Biochemist: The target is a TfoX N-terminal domain-containing protein from Actinomycetes, and the site mixes acidic side chains with arginines, hydrophobic groups and exposed backbone. How does a nanobody cover such a surface while compensating its polar groups for the water they lose?

The target sequence is MAYDEILAGRVRDRLAGLPGISDKRMFGSLAFLLDGRLAVGVTGDDLMVRVGPDGADDALTRPGARLMEMGGRRMRGWVRVDGAELDDDVLTEWLGRARDFLETLPPR

The starting nanobody is EVQLVESGGGLVQPGRSLTLSCAASGFAVSENSMGWYRQAPGKQRELVAAISGSNTYYADSVKGRFTISRDNAKNSIYLQMNSLRPEDTALYYCAAFVRALGENYWGQGTQVTVSS

Predicted starting complex, target first:
Amino acid sequence: MAYDEILAGRVRDRLAGLPGISDKRMFGSLAFLLDGRLAVGVTGDDLMVRVGPDGADDALTRPGARLMEMGGRRMRGWVRVDGAELDDDVLTEWLGRARDFLETLPPR
Amino acid sequence: EVQLVESGGGLVQPGRSLTLSCAASGFAVSENSMGWYRQAPGKQRELVAAISGSNTYYADSVKGRFTISRDNAKNSIYLQMNSLRPEDTALYYCAAFVRALGENYWGQGTQVTVSS
Repeated sequence: MAYDEILAGRVRDRLAGLPGISDKRMFGSLAFLLDGRLAVGVTGDDLMVRVGPDGADDALTRPGARLMEMGGRRMRGWVRVDGAELDDDVLTEWLGRARDFLETLPPR
Repeated sequence: EVQLVESGGGLVQPGRSLTLSCAASGFAVSENSMGWYRQAPGKQRELVAAISGSNTYYADSVKGRFTISRDNAKNSIYLQMNSLRPEDTALYYCAAFVRALGENYWGQGTQVTVSS
């Protein structure tokens, strides 16, 4: 199972230059981390976005967004977004949601 | 069998233009993510431009100078490269993510050299 490397490249370029940015492969996905914390990922041609438990209800109202599941279990605070919905502005907005959530977390 | 065949590379002077072509077989370019990568000597491969549906993407280093396009009848994508600079020198690869197969594919690349 592979992830869309073109979508991943678009994500990488938008996150390039942020302090603490890194990525790693995870079970056929590519995960992007900010200061060691999972922020977003690419699976197939979909984007996985960490929005936090409080951000999930609003996020799920967006076109192509749905609950993220892993191993048959719902991943609290994560949504999966259809790649077909990801023009550059929409992609930027989703990356912004992940960054906003991570800024609510305690300092490491 | 999925194949991507690039053409159009060459040696050009700074400020000139080139058009790269990528002919695809085994899938429809209109239904899949397509893009152009480049790799300069000693550097990592980087995404230059992409097209998916009606959406296009360009790296900041090429915005305003390069244009990706698609011709569904010829099942091909193109990269129009204007105002070429020495730093655009690289091996350029056509790439696709073929949704039905869940796989990424690359061509063999076409060399672009921008030099006096």

Structural biologist: We can compare substitutions in the nanobody, judging each against the baseline, the best design so far. The structures are predictions, and the binding outcomes are computed from them, not measured.

Biochemist: What does Gly35Phe do in CDR1?

Structural biologist: Predicted affinity decreases sharply. Gly35 just grazes target Ile6, and with phenylalanine there is no reliable model of the complex. I infer that the ring has too little room.

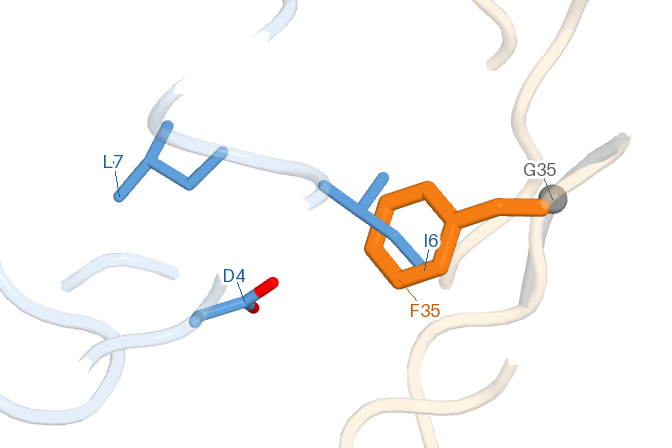
Gly35Phe overlaid on the baseline pose near target Asp4, Ile6 and Leu7, with the old residue gray, the new orange and the target's blue. Here and below, any dashes link polar atoms that lie close in one sampled model; a bond that most other predictions lack is treated as absent in the text.

Biochemist: And Gly35Asp?

Structural biologist: That is also expected to be a much weaker binder, with no dependable pose. Aspartate would put a charge beside hydrophobic target Ile6, but two such different replacements faring alike suggests a shared problem of space. Gly35 stays.

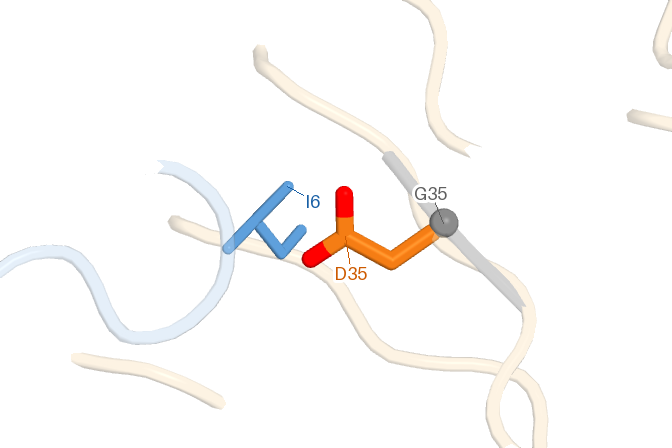
Gly35Asp overlaid on the baseline pose beside target Ile6.

Biochemist: What about Ala96Trp in CDR3?

Structural biologist: It is predicted to be strongly deleterious. Ala96 also lightly touches target Ile6, and the tryptophan design cannot be placed with confidence. An indole probably overfills a space that accommodates a methyl group.

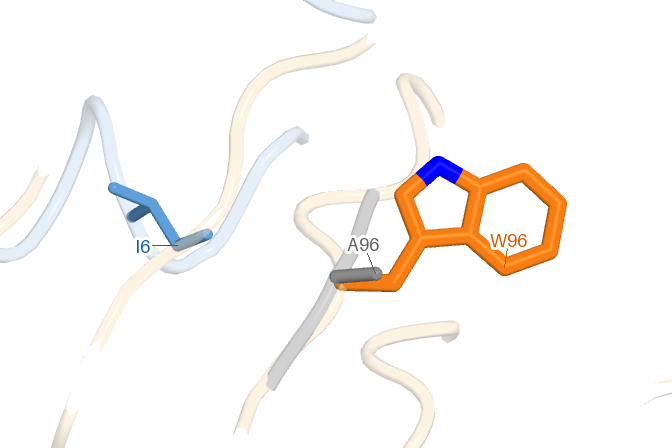
Ala96Trp overlaid on the baseline pose beside target Ile6.

Biochemist: Next door, how does Phe97Tyr fare?

Structural biologist: It is predicted to bind more tightly and becomes the baseline. Both rings lie against target Tyr3, Asp4, Gly44 and Asp45, but tyrosine adds a hydrogen bond to the backbone of target Ala2. The gain plausibly comes from satisfying a polar group without sacrificing packing.

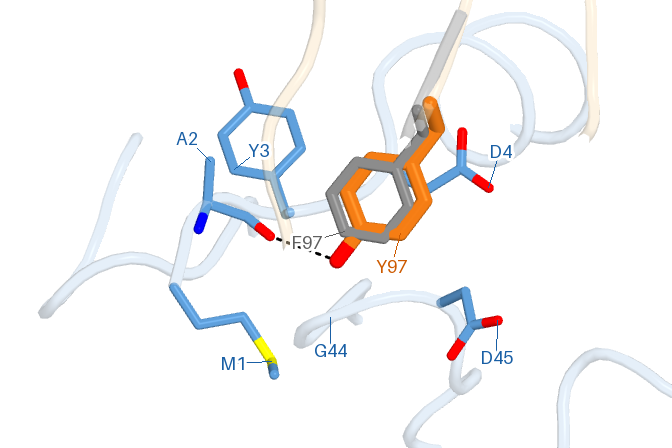
Phe97Tyr with target Ala2, Tyr3, Asp4, Gly44 and Asp45.

Biochemist: What happens with a positive charge there, Tyr97Lys?

Structural biologist: Predicted affinity decreases greatly, and no trustworthy pose emerges. Lysine might seem suited to target Asp4 and Asp45, but a flexible charged chain apparently cannot replace the broad face of a ring.

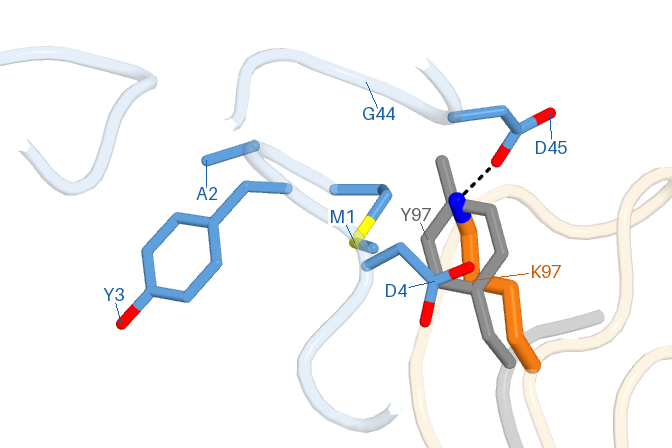
Tyr97Lys with target Ala2, Tyr3, Asp4, Gly44 and Asp45.

Biochemist: And a hydrophobic side chain, Tyr97Leu?

Structural biologist: That is expected to hurt badly too, and its placement is uncertain. Branched leucine has neither the flat ring nor the hydroxyl, so hydrophobicity alone seems insufficient. Tyr97 is kept.

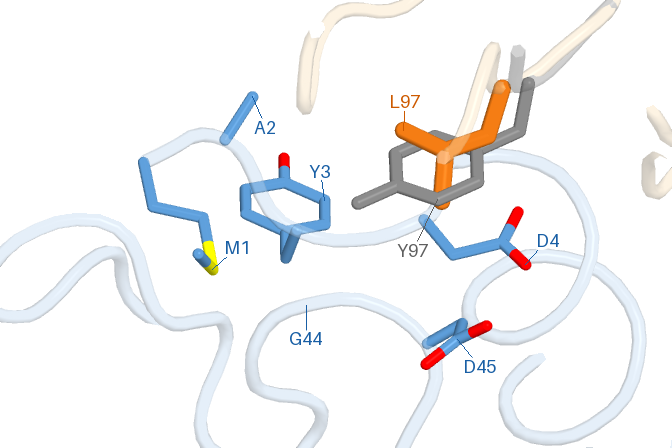
Tyr97Leu with target Ala2, Tyr3, Asp4, Gly44 and Asp45.

Biochemist: In CDR2, what does Thr56Ala do?

Structural biologist: It is predicted to be neutral. Thr56 only brushes target Asp88, and alanine makes no persistent contact, so there is probably little to lose. The baseline keeps threonine.

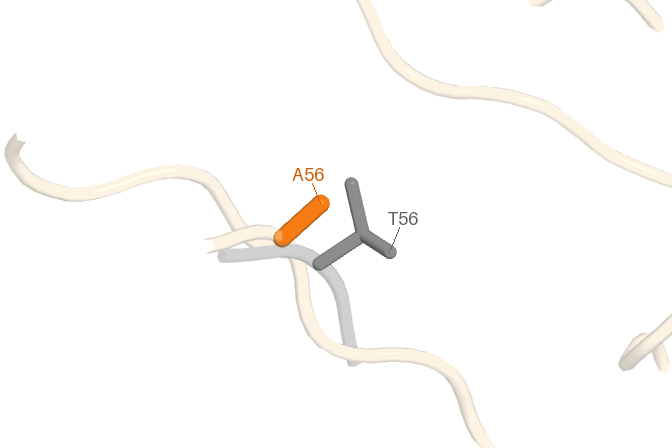
Thr56Ala, with no target residue near enough to draw.

Biochemist: How about Gly102Asn in CDR3?

Structural biologist: Predicted affinity is about the same, and glycine stays. Its backbone hydrogen bond with the backbone of target Ala2 gives way to glancing contacts with target Met1, Ala2 and Gly44. Binder Tyr97 also loses its bond to Ala2, while binder Ser33 gains packing against target Ile6, which may partly compensate.

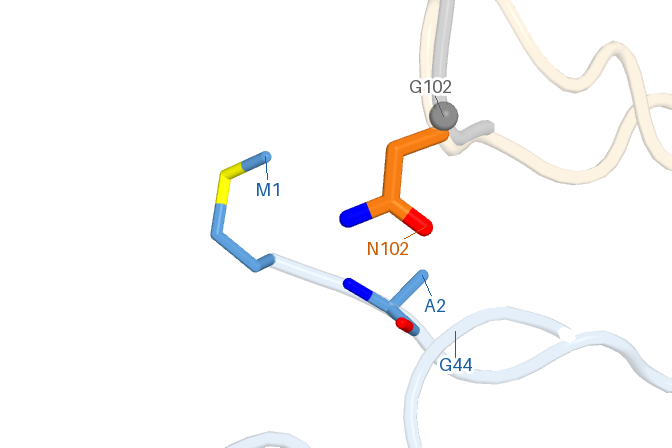
Gly102Asn with target Met1, Ala2 and Gly44.

Biochemist: What does Tyr97Asn give?

Structural biologist: A design predicted to bind more weakly. Asparagine still rests against target Asp4 but loses the packing with Tyr3, Gly44 and Asp45 and the bond to Ala2. Binder Ser33 picks up target Ile6, apparently not enough to make up for that. As with lysine and leucine, the missing ring is the likely cause.

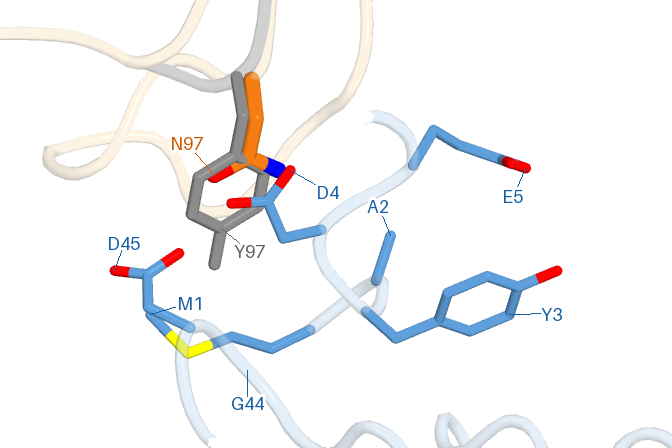
Tyr97Asn with target Ala2, Tyr3, Asp4, Glu5, Gly44 and Asp45.

Biochemist: And the same exchange in CDR2, Tyr57Asn?

Structural biologist: This one is predicted to be neutral. Tyr57 lies against target Arg10 and Asp13 and hydrogen-bonds to the latter. Asparagine keeps the Arg10 contact and bonds to target Arg14 instead, while binder Ser33 again meets target Ile6. One polar partner seems able to replace another here, though Tyr57 remains in the baseline.

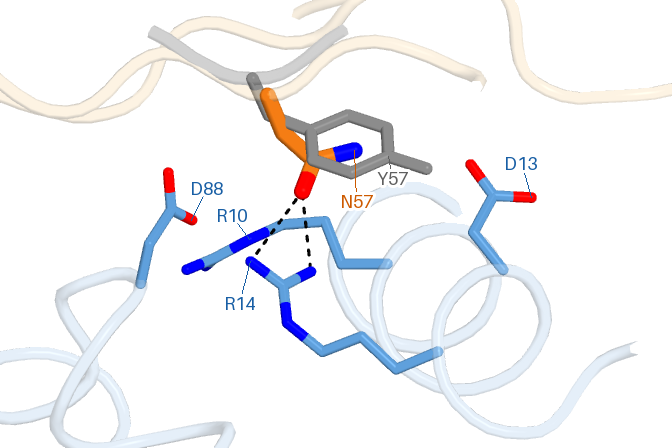
Tyr57Asn with target Arg10, Asp13, Arg14 and Asp88.

Biochemist: What about Gly53Lys, also in CDR2?

Structural biologist: Predicted affinity increases, and Lys53 is carried forward. Neither residue contacts the target consistently in this comparison, although binder Arg99 gains a salt bridge to target Asp82. Added positive charge near an acidic surface, or a changed loop shape, could contribute, but direct contacts at this position do not explain the result.

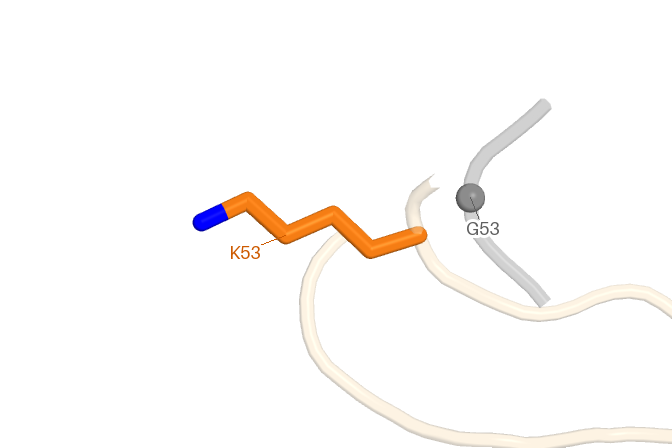
Gly53Lys, with no target residue near enough to draw.

Biochemist: And Ser52Arg beside it?

Structural biologist: It is expected to be a stronger binder and becomes the baseline. Serine has no lasting target contact, whereas arginine forms a salt bridge with target Asp45 and leans on Ala84. Its reach and charge probably both matter. Elsewhere, binder Ser33 gains a hydrogen bond to target Asp4 and binder Ala95 settles against target Ile6, while binder Trp106 loses its packing with target Glu5.

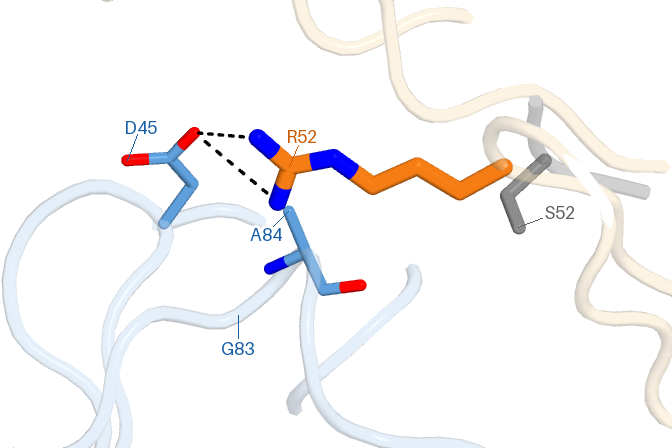
Ser52Arg with target Asp45, Gly83 and Ala84.

Biochemist: How does Thr56Ile compare?

Structural biologist: Predicted binding is essentially unchanged, so threonine stays. Both residues merely skim target Asp88, and a new contact between binder Asn55 and target Leu86 brings no evident advantage. As with alanine, the position looks peripheral.

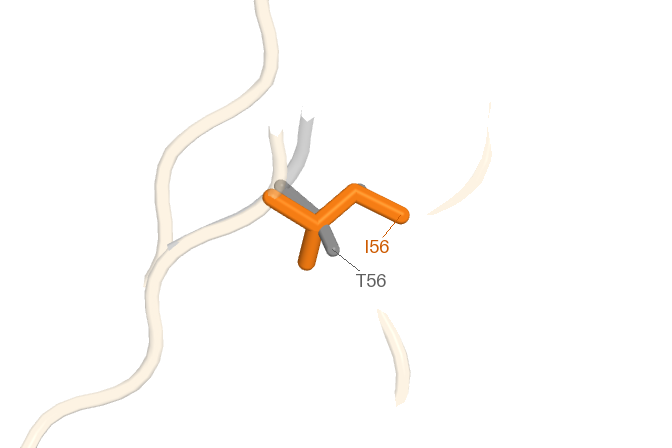
Thr56Ile, with no target residue near enough to draw.

Biochemist: And its neighbor, Asn55Ile?

Structural biologist: It is also predicted to be neutral and is not adopted. Asn55 hydrogen-bonds to the backbone of target Ala84 and sits against Asp87. Isoleucine loses the bond but covers both Leu86 and Asp87 of the target, perhaps an even trade.

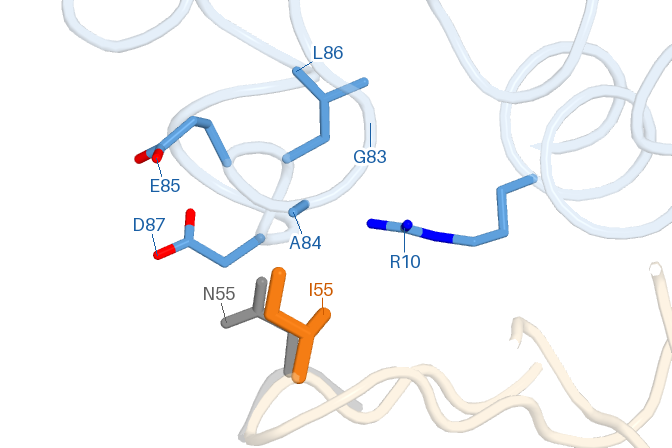
Asn55Ile with target Ala84, Leu86 and Asp87 among the residues drawn.

Biochemist: What does Ala96Trp do on the present baseline?

Structural biologist: Again it is predicted to bind far more weakly, with no credible pose. Ala96 still grazes target Ile6, and the substitutions adopted since apparently do nothing to make room there.

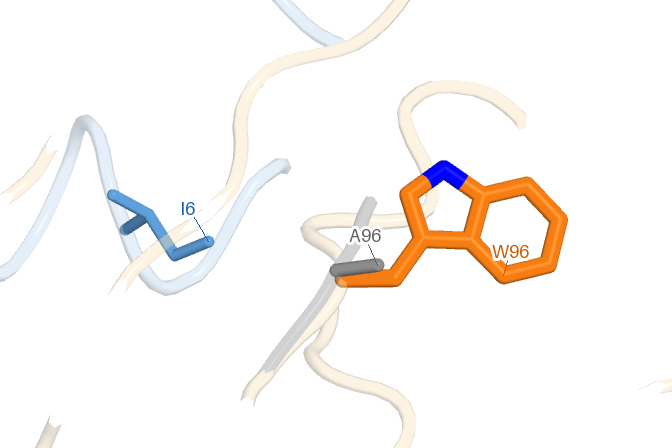
Ala96Trp overlaid on the current baseline pose beside target Ile6.

Biochemist: What about Ala50Gln in CDR2?

Structural biologist: It is expected to hurt severely. Alanine scarcely reaches target Ile6 and Arg10, while glutamine presses against the first and hydrogen-bonds to the second. Binder Leu47 and Arg52 also gain packing with target Ile6 and Gly83, respectively. However, binder Ser33 loses its bond to target Asp4, and binder Tyr57 its packing with target Asp13. The longer polar side chain may shift the interface or be costly to bury, so added contacts need not mean a better fit.

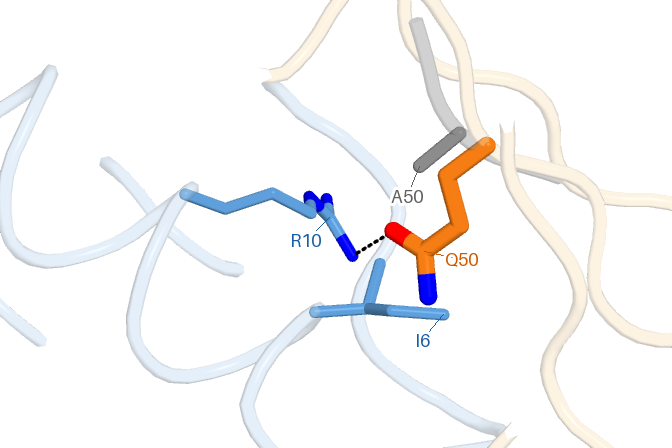
Ala50Gln with target Ile6 and Arg10.

Biochemist: And Arg52Gly?

Structural biologist: Predicted affinity decreases, so Arg52 stays. Glycine gives up the salt bridge to target Asp45 and the contact with Ala84, and binder Ser33 loses its bond to target Asp4. Binder Asn55 gains a bond to the backbone of target Leu86, and binder Trp106 returns to target Glu5, but these seem not to compensate. Like serine, glycine is presumably too short to reach.

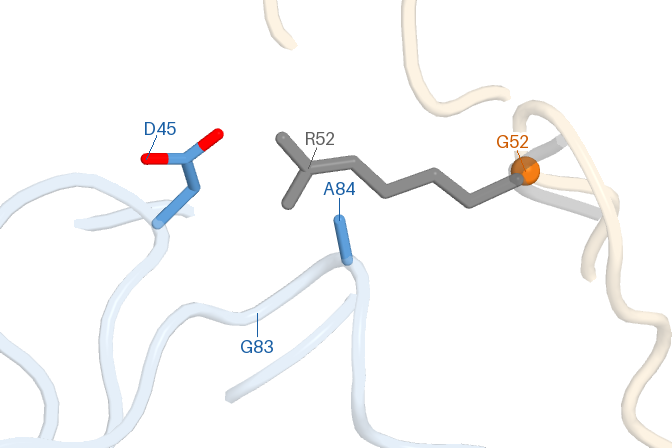
Arg52Gly with target Asp45, Gly83 and Ala84.

Biochemist: Which design is best overall?

Structural biologist: Ser52Arg + Gly53Lys + Phe97Tyr, which is predicted to bind much more tightly than the start and has a confidently modelled interface.

Its sequence is EVQLVESGGGLVQPGRSLTLSCAASGFAVSENSMGWYRQAPGKQRELVAAIRKSNTYYADSVKGRFTISRDNAKNSIYLQMNSLRPEDTALYYCAAYVRALGENYWGQGTQVTVSS

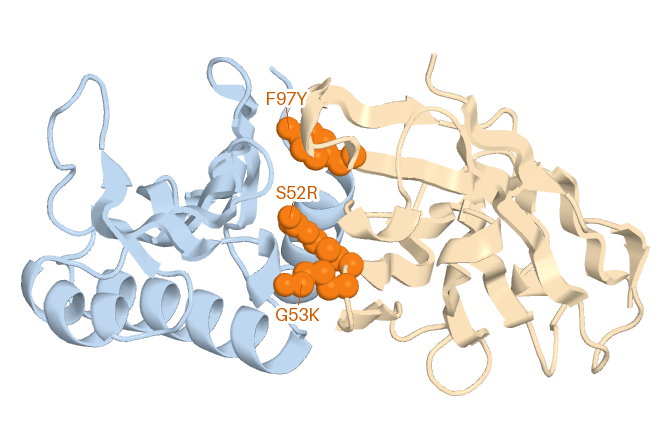
The final complex, with the target pale blue, the binder pale orange and side chains that differ from the start as orange spheres.

Biochemist: So what does this target want from a binder?

Structural biologist: The predictions favor an aromatic ring at binder position 97, preferably tyrosine, against the target's N-terminal segment and its Gly44 and Asp45. Binder Tyr37, Gly102 and Asn104 hydrogen-bond to that segment's backbone, and Ser33 to its Asp4. Positive residues at binder positions 52 and 53 are also favored: Arg52 joins binder Arg99 in pairing with target Asp45, and Lys53 rests on target Ala84 in the final model. Binder Leu47 and Tyr57 cover target Arg10.

Binder positions 55, 56, 57 and 102 tolerate the substitutions tried. Around target Ile6, the predictions favor keeping binder Gly35, Ala50 and Ala96 small. Avoid larger side chains there, whether polar or hydrophobic, and avoid giving up the ring at 97 or the arginine at 52.